Side-chain edits in a minibinder against a Streptomyces DSBA oxidoreductase

Target, the DSBA oxidoreductase: MNDAAASGPSIPVSPVRPVLDVWCDLQCPDCATALTDVRALRERFEDRLEIRLRHFPLAKHKHAYAAAQAAEEAAEQGQGWAYVEAVLARTDELGKRGEQALVDIAAELGLDAEEVDTALVDGRHLLVVDADQAEGKAIRVTGTPTYEIGGERLDGGKSQDGLRARIEEIVERLLAEQDAAAG

Starting minibinder, 90 residues: MKRKFLKIKKGEPLTVEQVIKELNKIKSLEELEEFLEELKEYAGEENIKVQSGGDQAVIELDLPEEGAAVVIVLRVKEGYLQIYYFTQEI

Modelled complex:
Amino acid sequence: MNDAAASGPSIPVSPVRPVLDVWCDLQCPDCATALTDVRALRERFEDRLEIRLRHFPLAKHKHAYAAAQAAEEAAEQGQGWAYVEAVLARTDELGKRGEQALVDIAAELGLDAEEVDTALVDGRHLLVVDADQAEGKAIRVTGTPTYEIGGERLDGGKSQDGLRARIEEIVERLLAEQDAAAG
Amino acid sequence: MKRKFLKIKKGEPLTVEQVIKELNKIKSLEELEEFLEELKEYAGEENIKVQSGGDQAVIELDLPEEGAAVVIVLRVKEGYLQIYYFTQEI
């Protein structure tokens, strides 16, 4: 794992919609519960909330780093979340078959699976995965899934009652603040 | 007058400490653009790699004379462009 990133300056820019970061290890089956929350939040807020997958491969999961890179390639091909959902449904298979499972899942989704395989070999997505992991350490992500929104980190590991409701409350507050600023 | 961040004599190497020090002085998008142009000028094309992944830009600046790279992450979130950085051995 990389060392934690340090925070540099923050530069004010035009207001943007609220962002929910979901820190995941794609070999971690607990991250599948995050997908349920993601779907519900998308349905409720639609385009008023941006939901981002952030990579946090854990050292104990041999294939999580490769899975993160494959998901970045799938996103470039237009099916990032579908790919993440498929991988998280098959974490036992990923653990047993490694990169071949990642390539097979891509093929089953109709992606260019040869390009996924090539991306794993040439490492074109390594820097993005490393940057996500370093940032996750800087905000003290220690397990997955972890949610981050509005400056608040919410640990999601096993099921937590009220977690989605807390996220919704934060989203509503941020949206209200943006509406008041826009006037 | 345009602010110059990297005030390095010709022929002297750019260091990790100088990059981080000047990065932390940036206050605006214009200054960020000027800083990045100065990095390209002093470090050379072969030592800068830029990658976009989803909703961020990631800049790897290789400093081979130090055996290190500085990685700079630019991310827009909640009304701010947030800058993060870390170093890697190379």

In the starting model, binder residues 79 to 85, mostly in the fourth strand, paired backbone to backbone with the target's N-terminal stretch from Ala6 to Val13. The binder's sheet also covered a target helix carrying Leu127, Ala131 and Glu135, and reached a charged patch formed by target Asp21, Arg52, Arg54 and Glu148.

All structures and binding effects here were computed, not measured. Each variant was made from, and compared with, the best design up to that point, called the parent sequence.

Tyr84→Ser, in the fourth strand, was predicted to stabilize the complex. The tyrosine had rested against target Glu135, whereas serine hydrogen-bonded to it, suggesting that a polar partner suits this carboxylate better than a ring does. This variant became the parent sequence.

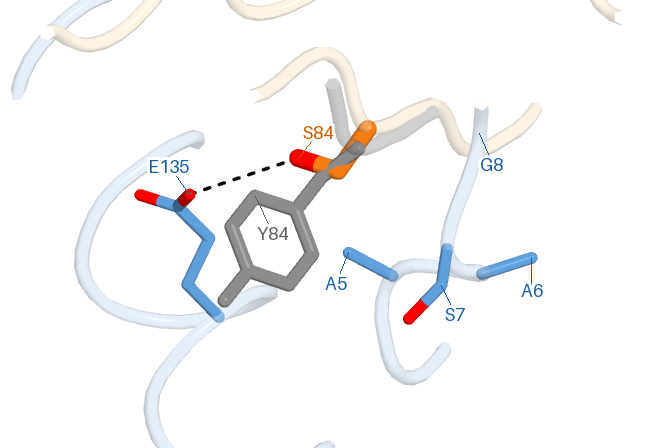
Tyr84→Ser near target Ser7 and Glu135, with the old side chain gray, the new one orange and target residues blue. These views use one predicted model apiece and draw its polar contacts as dashes; the discussion ignores those that don't recur across predictions.

Asp55→Ser with Ser84→Tyr was inferior by the score. Binder loop position 55 exchanged a salt bridge to target Arg52 for a hydrogen bond, and the returning tyrosine gave up serine's bond to target Glu135. The reversion alone could account for the result.

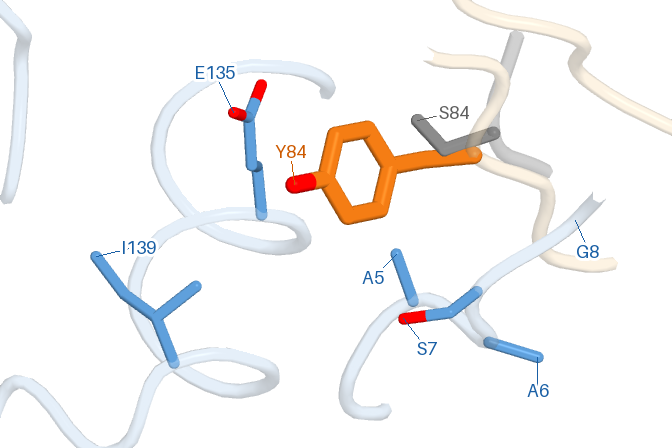
Ser84→Tyr beside target Ser7, Glu135 and Ile139.

Lys77→Tyr, in the third strand, was expected to reduce affinity sharply. Both side chains touched target Val19, but only lysine formed salt bridges with target Asp21 and Glu148. Its positive charge therefore seems to be what this spot needs.

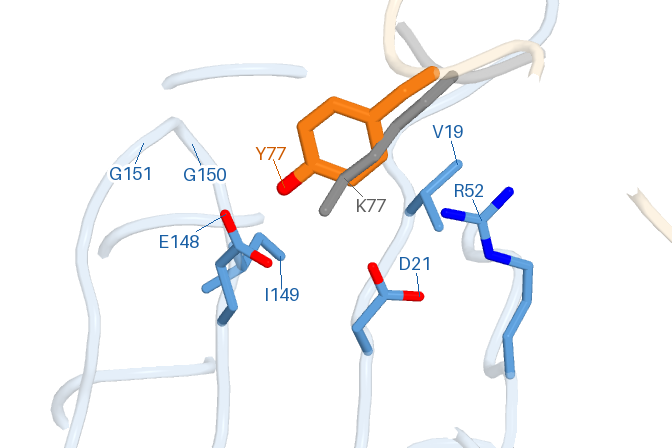
Lys77→Tyr among target Val19, Asp21 and Glu148.

Leu29→Arg with Gly79→Leu was predicted to be severely damaging, and the binder could no longer be placed reliably. Leu29, in the binder's second helix, had covered target Ile11, while Gly79 made a backbone hydrogen bond to target Val13. A charge on a greasy patch or a crowded turn could each be responsible.

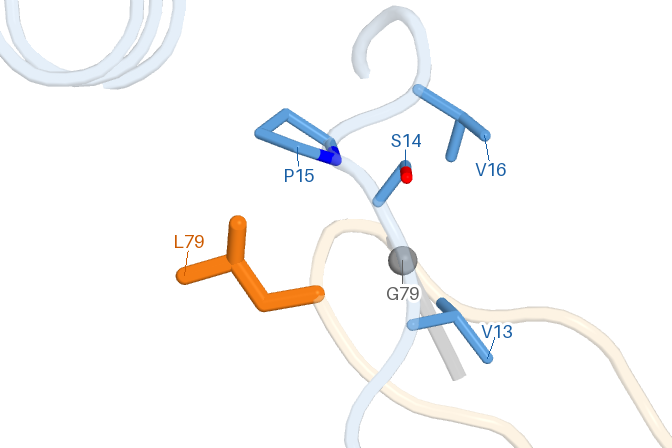
Gly79→Leu next to target Val13 through Val16.

Val73→Leu and Val76→Ile, both in the third strand, were together expected to hurt. Leu73 kept target Ala131 and added Glu135, while Ile76 kept its backbone bond to target Arg52 and added Val16. Small gains and losses occurred elsewhere, and the contacts did not clearly explain the decline.

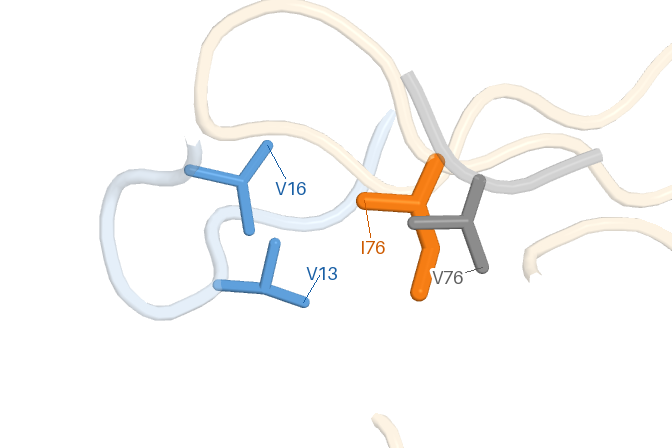
Val76→Ile with target Val13 and Val16.

Arg75→Glu with Tyr80→Phe was predicted to destabilize the complex greatly, leaving no dependable binding geometry. Binder Arg75 had formed salt bridges with target Asp132 and Glu135, and Tyr80 had lain along target Ser10 to Pro12. Placing an acid against those carboxylates is the likelier cause, though the loss of the tyrosine hydroxyl was not tested alone.

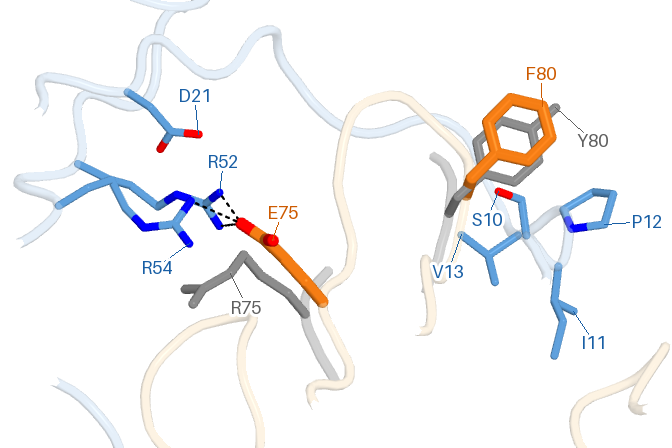
Arg75→Glu and Tyr80→Phe with target Ser10 to Val13, Asp21, Arg52 and Arg54.

Leu23→Asp with Leu29→Pro was far inferior by the score, and its placement was uncertain. Binder Leu23 had only grazed target Pro9, while Leu29 sat on target Ile11. Both edits removed hydrophobic side chains from helices, and proline disrupts helical hydrogen bonding, so the binder's own fold may have suffered.

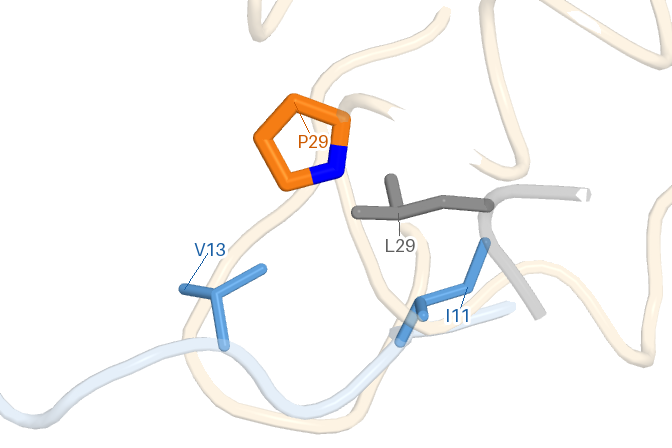
Leu29→Pro overlaid on the parent pose, near target Ile11 and Val13.

Gln51→Tyr with Phe86→Tyr was predicted to be tolerated, with no real change. In the first strand, Tyr51 stayed against target Arg124 and Leu127 but lost glutamine's hydrogen bonds to the target backbone. Tyr86 kept target Ala5, Ala131 and Ala134, so the retained packing may have been enough. Neither edit was carried forward.

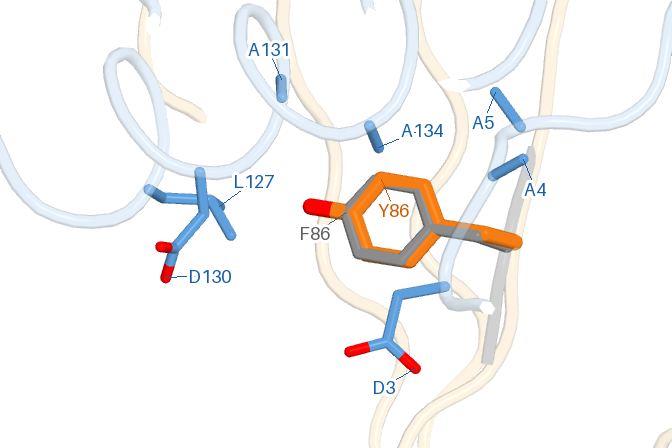
Phe86→Tyr against target Ala5, Ala131 and Ala134.

Ile26→Val with Ser84→Phe was expected to reduce affinity. Binder loop position 26 remained at the fringe of target Pro9 and Ile11. Phe84 leaned on target Ser7 and Glu135 without serine's hydrogen bond, and binder Arg75 lost its salt bridge to target Asp132, so lost polar contacts are a plausible cause.

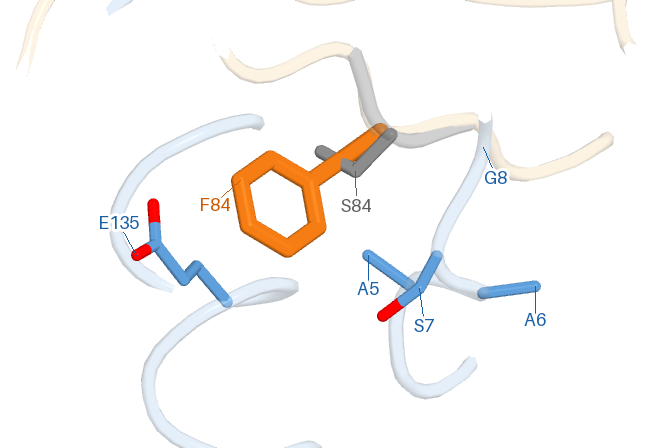
Ser84→Phe near target Ser7 and Glu135.

Ile83→Trp was predicted to be highly damaging, and no convincing complex emerged. The isoleucine had touched target Pro9 while its backbone paired with target Gly8 and Pro9. An indole is probably too bulky to let the strands meet there.

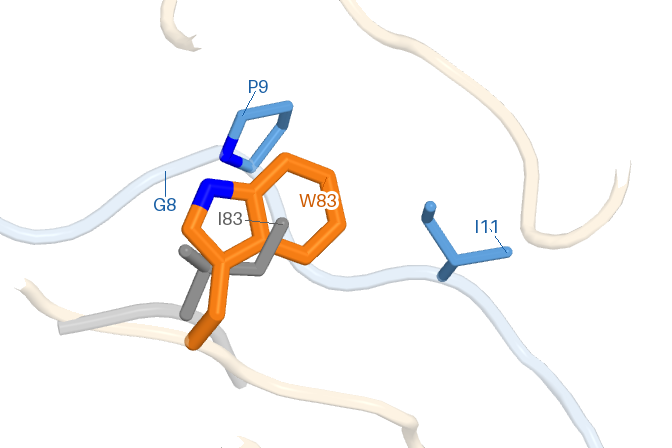
Ile83→Trp beside target Gly8, Pro9 and Ile11.

Ser28→Met with Gly79→Tyr was expected to hurt badly, with the binder's position left unresolved. Binder Ser28 had only brushed target Ile11. Replacing glycine may have distorted the turn that bonds to target Val13, but the methionine could also be at fault.

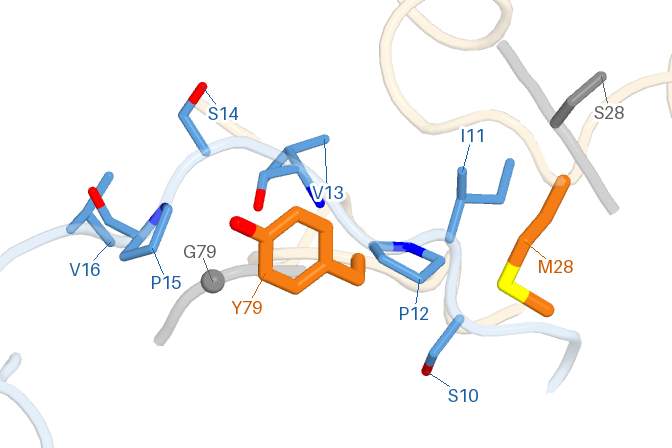
Gly79→Tyr and Ser28→Met overlaid on the parent pose, along target Ser10 to Val16.

Val76→Met with Ile83→Met was predicted to destabilize the complex severely and gave no trustworthy arrangement. Both original residues were β-branched, a shape that favors strands, and made backbone bonds, Val76 to target Arg52 and Ile83 to target Gly8 and Pro9. Long, flexible methionines may support that geometry poorly.

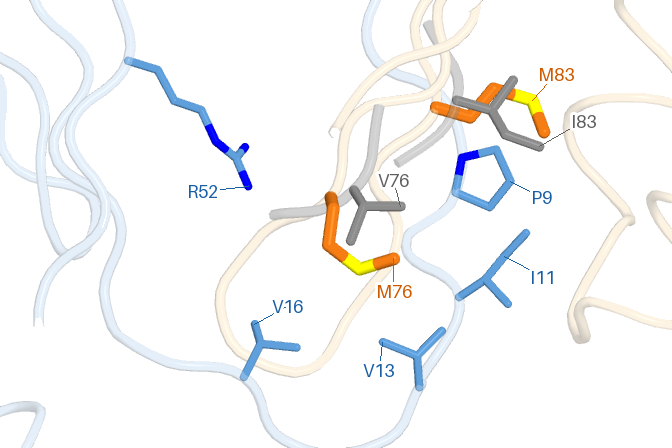
Ile83→Met and Val76→Met with target Pro9, Ile11, Val16 and Arg52.

Ser84→Phe on its own was inferior by the score. Ring contacts with target Ser7 and Glu135 again replaced the hydrogen bond. This time binder Arg75 kept its bridge to target Asp132, so neither that loss nor the edit at binder position 26 was needed for a decline.

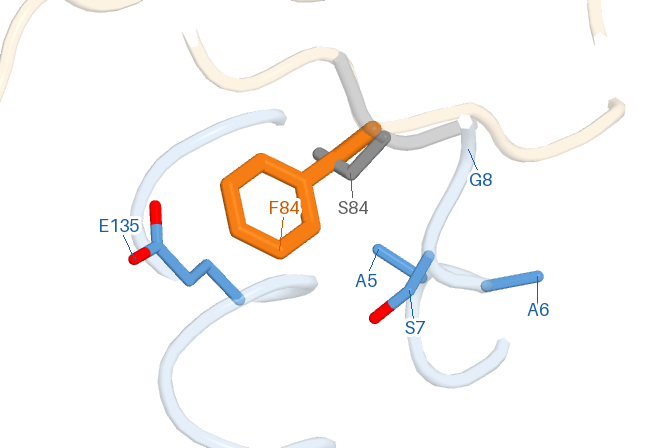
Ser84→Phe with target Ala5 to Gly8 and Glu135.

Gln56→Glu with Ile83→Val was expected to enhance affinity. In the second strand, Gln56 had scarcely reached target Val128, whereas Glu56 formed salt bridges with target Arg52 and Arg54, and binder Asp55 lost its own bridge to Arg52. Val83 preserved the strand pairing and the contact with target Pro9. The new charge pairing looks like the main gain, although neither edit was isolated. Both entered the parent sequence.

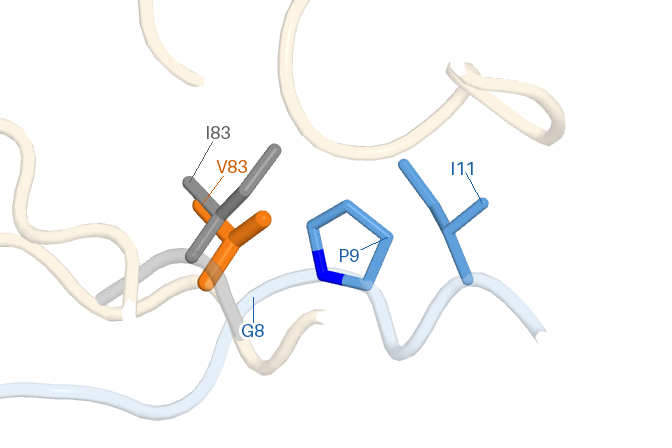
Ile83→Val beside target Gly8, Pro9 and Ile11.

Ser28→Leu was predicted to be very damaging, with no reliable fit to the target. The serine's faint contact with target Ile11 does not explain this. It may instead shape the binder loop leading into the second helix, which would also fit the earlier methionine result.

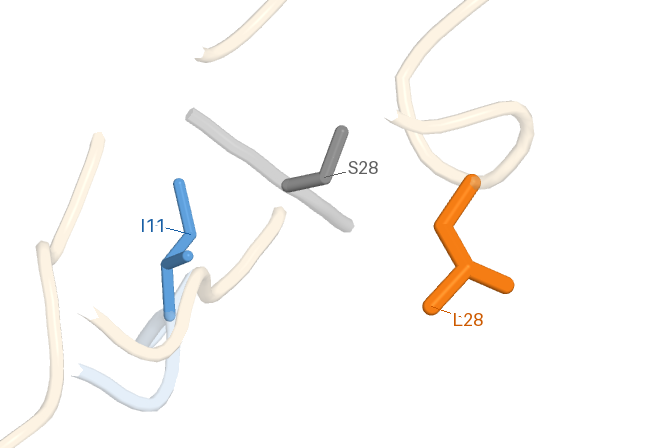
Ser28→Leu overlaid on the parent pose, near target Ile11.

Ile59→Leu with Ser84→Arg was about level by the score. Binder Ser84 by now made only glancing contacts, and arginine added a salt bridge to target Glu135 and packing against target Ala5 and Ala6. Leu59 had no consistent partner, binder Leu29 left target Ile11 and Val13, and binder Val76 lost its bond to target Arg52. The gains and losses may have cancelled, and the parent sequence stood.

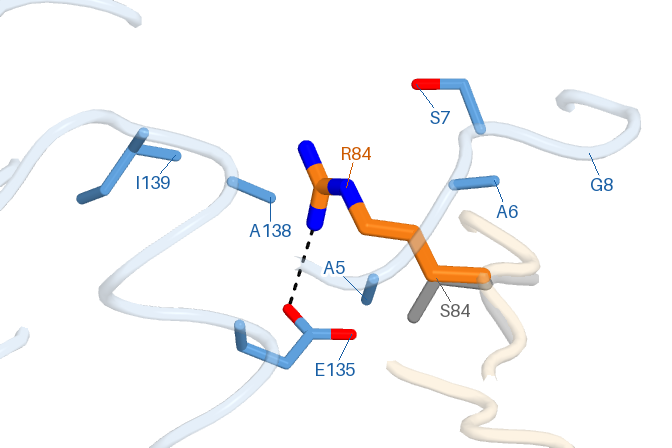
Ser84→Arg near target Ala5, Ala6 and Glu135.

Glu60→Arg with Gln82→His was expected to help. Binder position 60, in the second strand, lay against target Leu127 before and after. In the fourth strand, His82 hydrogen-bonded to target Ser10, which glutamine had hardly reached. That bond may reinforce the strand pairing, though the charge reversal could also contribute. Both edits were carried forward.

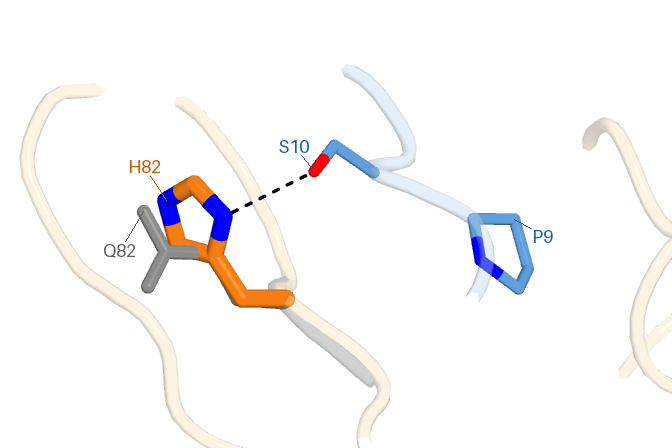
Gln82→His with target Pro9 and Ser10.

Glu78→Thr with Ser84→Trp was predicted to destabilize the complex. Binder loop position 78 lost its hydrogen bond to the backbone of target Gly150. Trp84 spread over target Ala5 to Ser7, Glu135, Ala138 and Ile139, yet the extra packing brought no net benefit. Either the lost bond or the ring could be responsible.

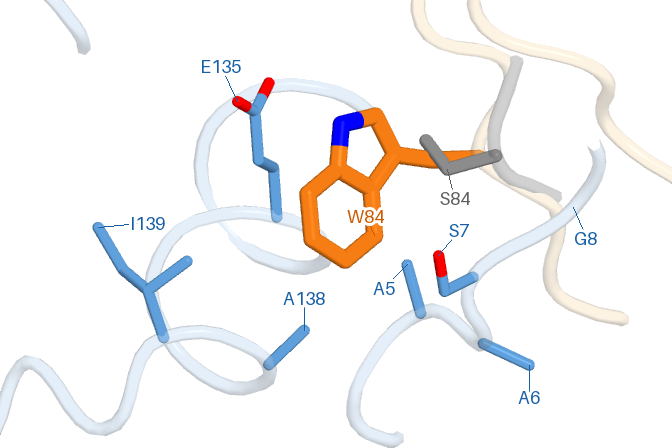
Ser84→Trp among target Ala5 to Gly8, Glu135, Ala138 and Ile139.

The best design overall carried Gln56→Glu, Glu60→Arg, Gln82→His, Ile83→Val and Tyr84→Ser. It was far superior to the start by the score, and its interface was modelled with confidence.

Final sequence: MKRKFLKIKKGEPLTVEQVIKELNKIKSLEELEEFLEELKEYAGEENIKVQSGGDEAVIRLDLPEEGAAVVIVLRVKEGYLHVSYFTQEI

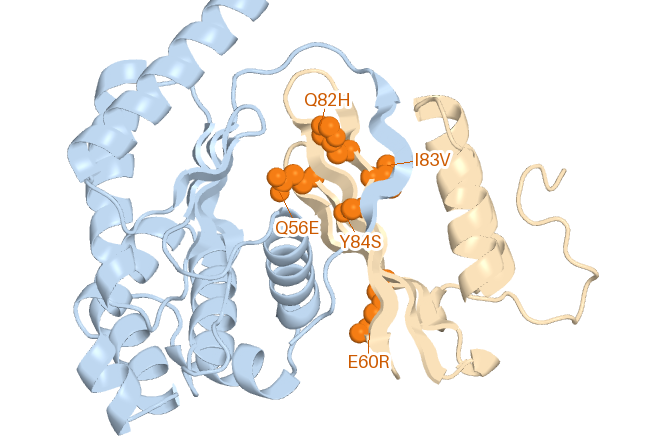
The final complex, with the target pale blue, the binder pale orange and side chains that differ from the start as orange spheres.

The predictions favor a binder that pairs a strand with the target's N-terminal stretch through the backbone of binder positions 79, 81, 83 and 85, with glycine at 79 and valine or isoleucine at 83. Around this, they favor hydrophobic cover, with binder Leu29 on target Ile11 and an aromatic residue at 86 on target Ala131 and Ala134. His82 and Arg60 were favored as a pair in the binder.

They also favor matched charges: binder Lys77 for target Asp21 and Glu148, binder Arg75 for target Asp132 and Glu135, and binder Glu56 for target Arg52 and Arg54, though only Lys77 was tested alone. Binder position 84 prefers serine, with arginine tolerated in a paired edit. The things to avoid in the binder are aromatic rings at 84, bulk at 83, large hydrophobic replacements for Ser28 and loss of the charge at 77. On the weaker evidence of paired edits, Gly79, Arg75 and the helical Leu23 and Leu29 are also best left in place.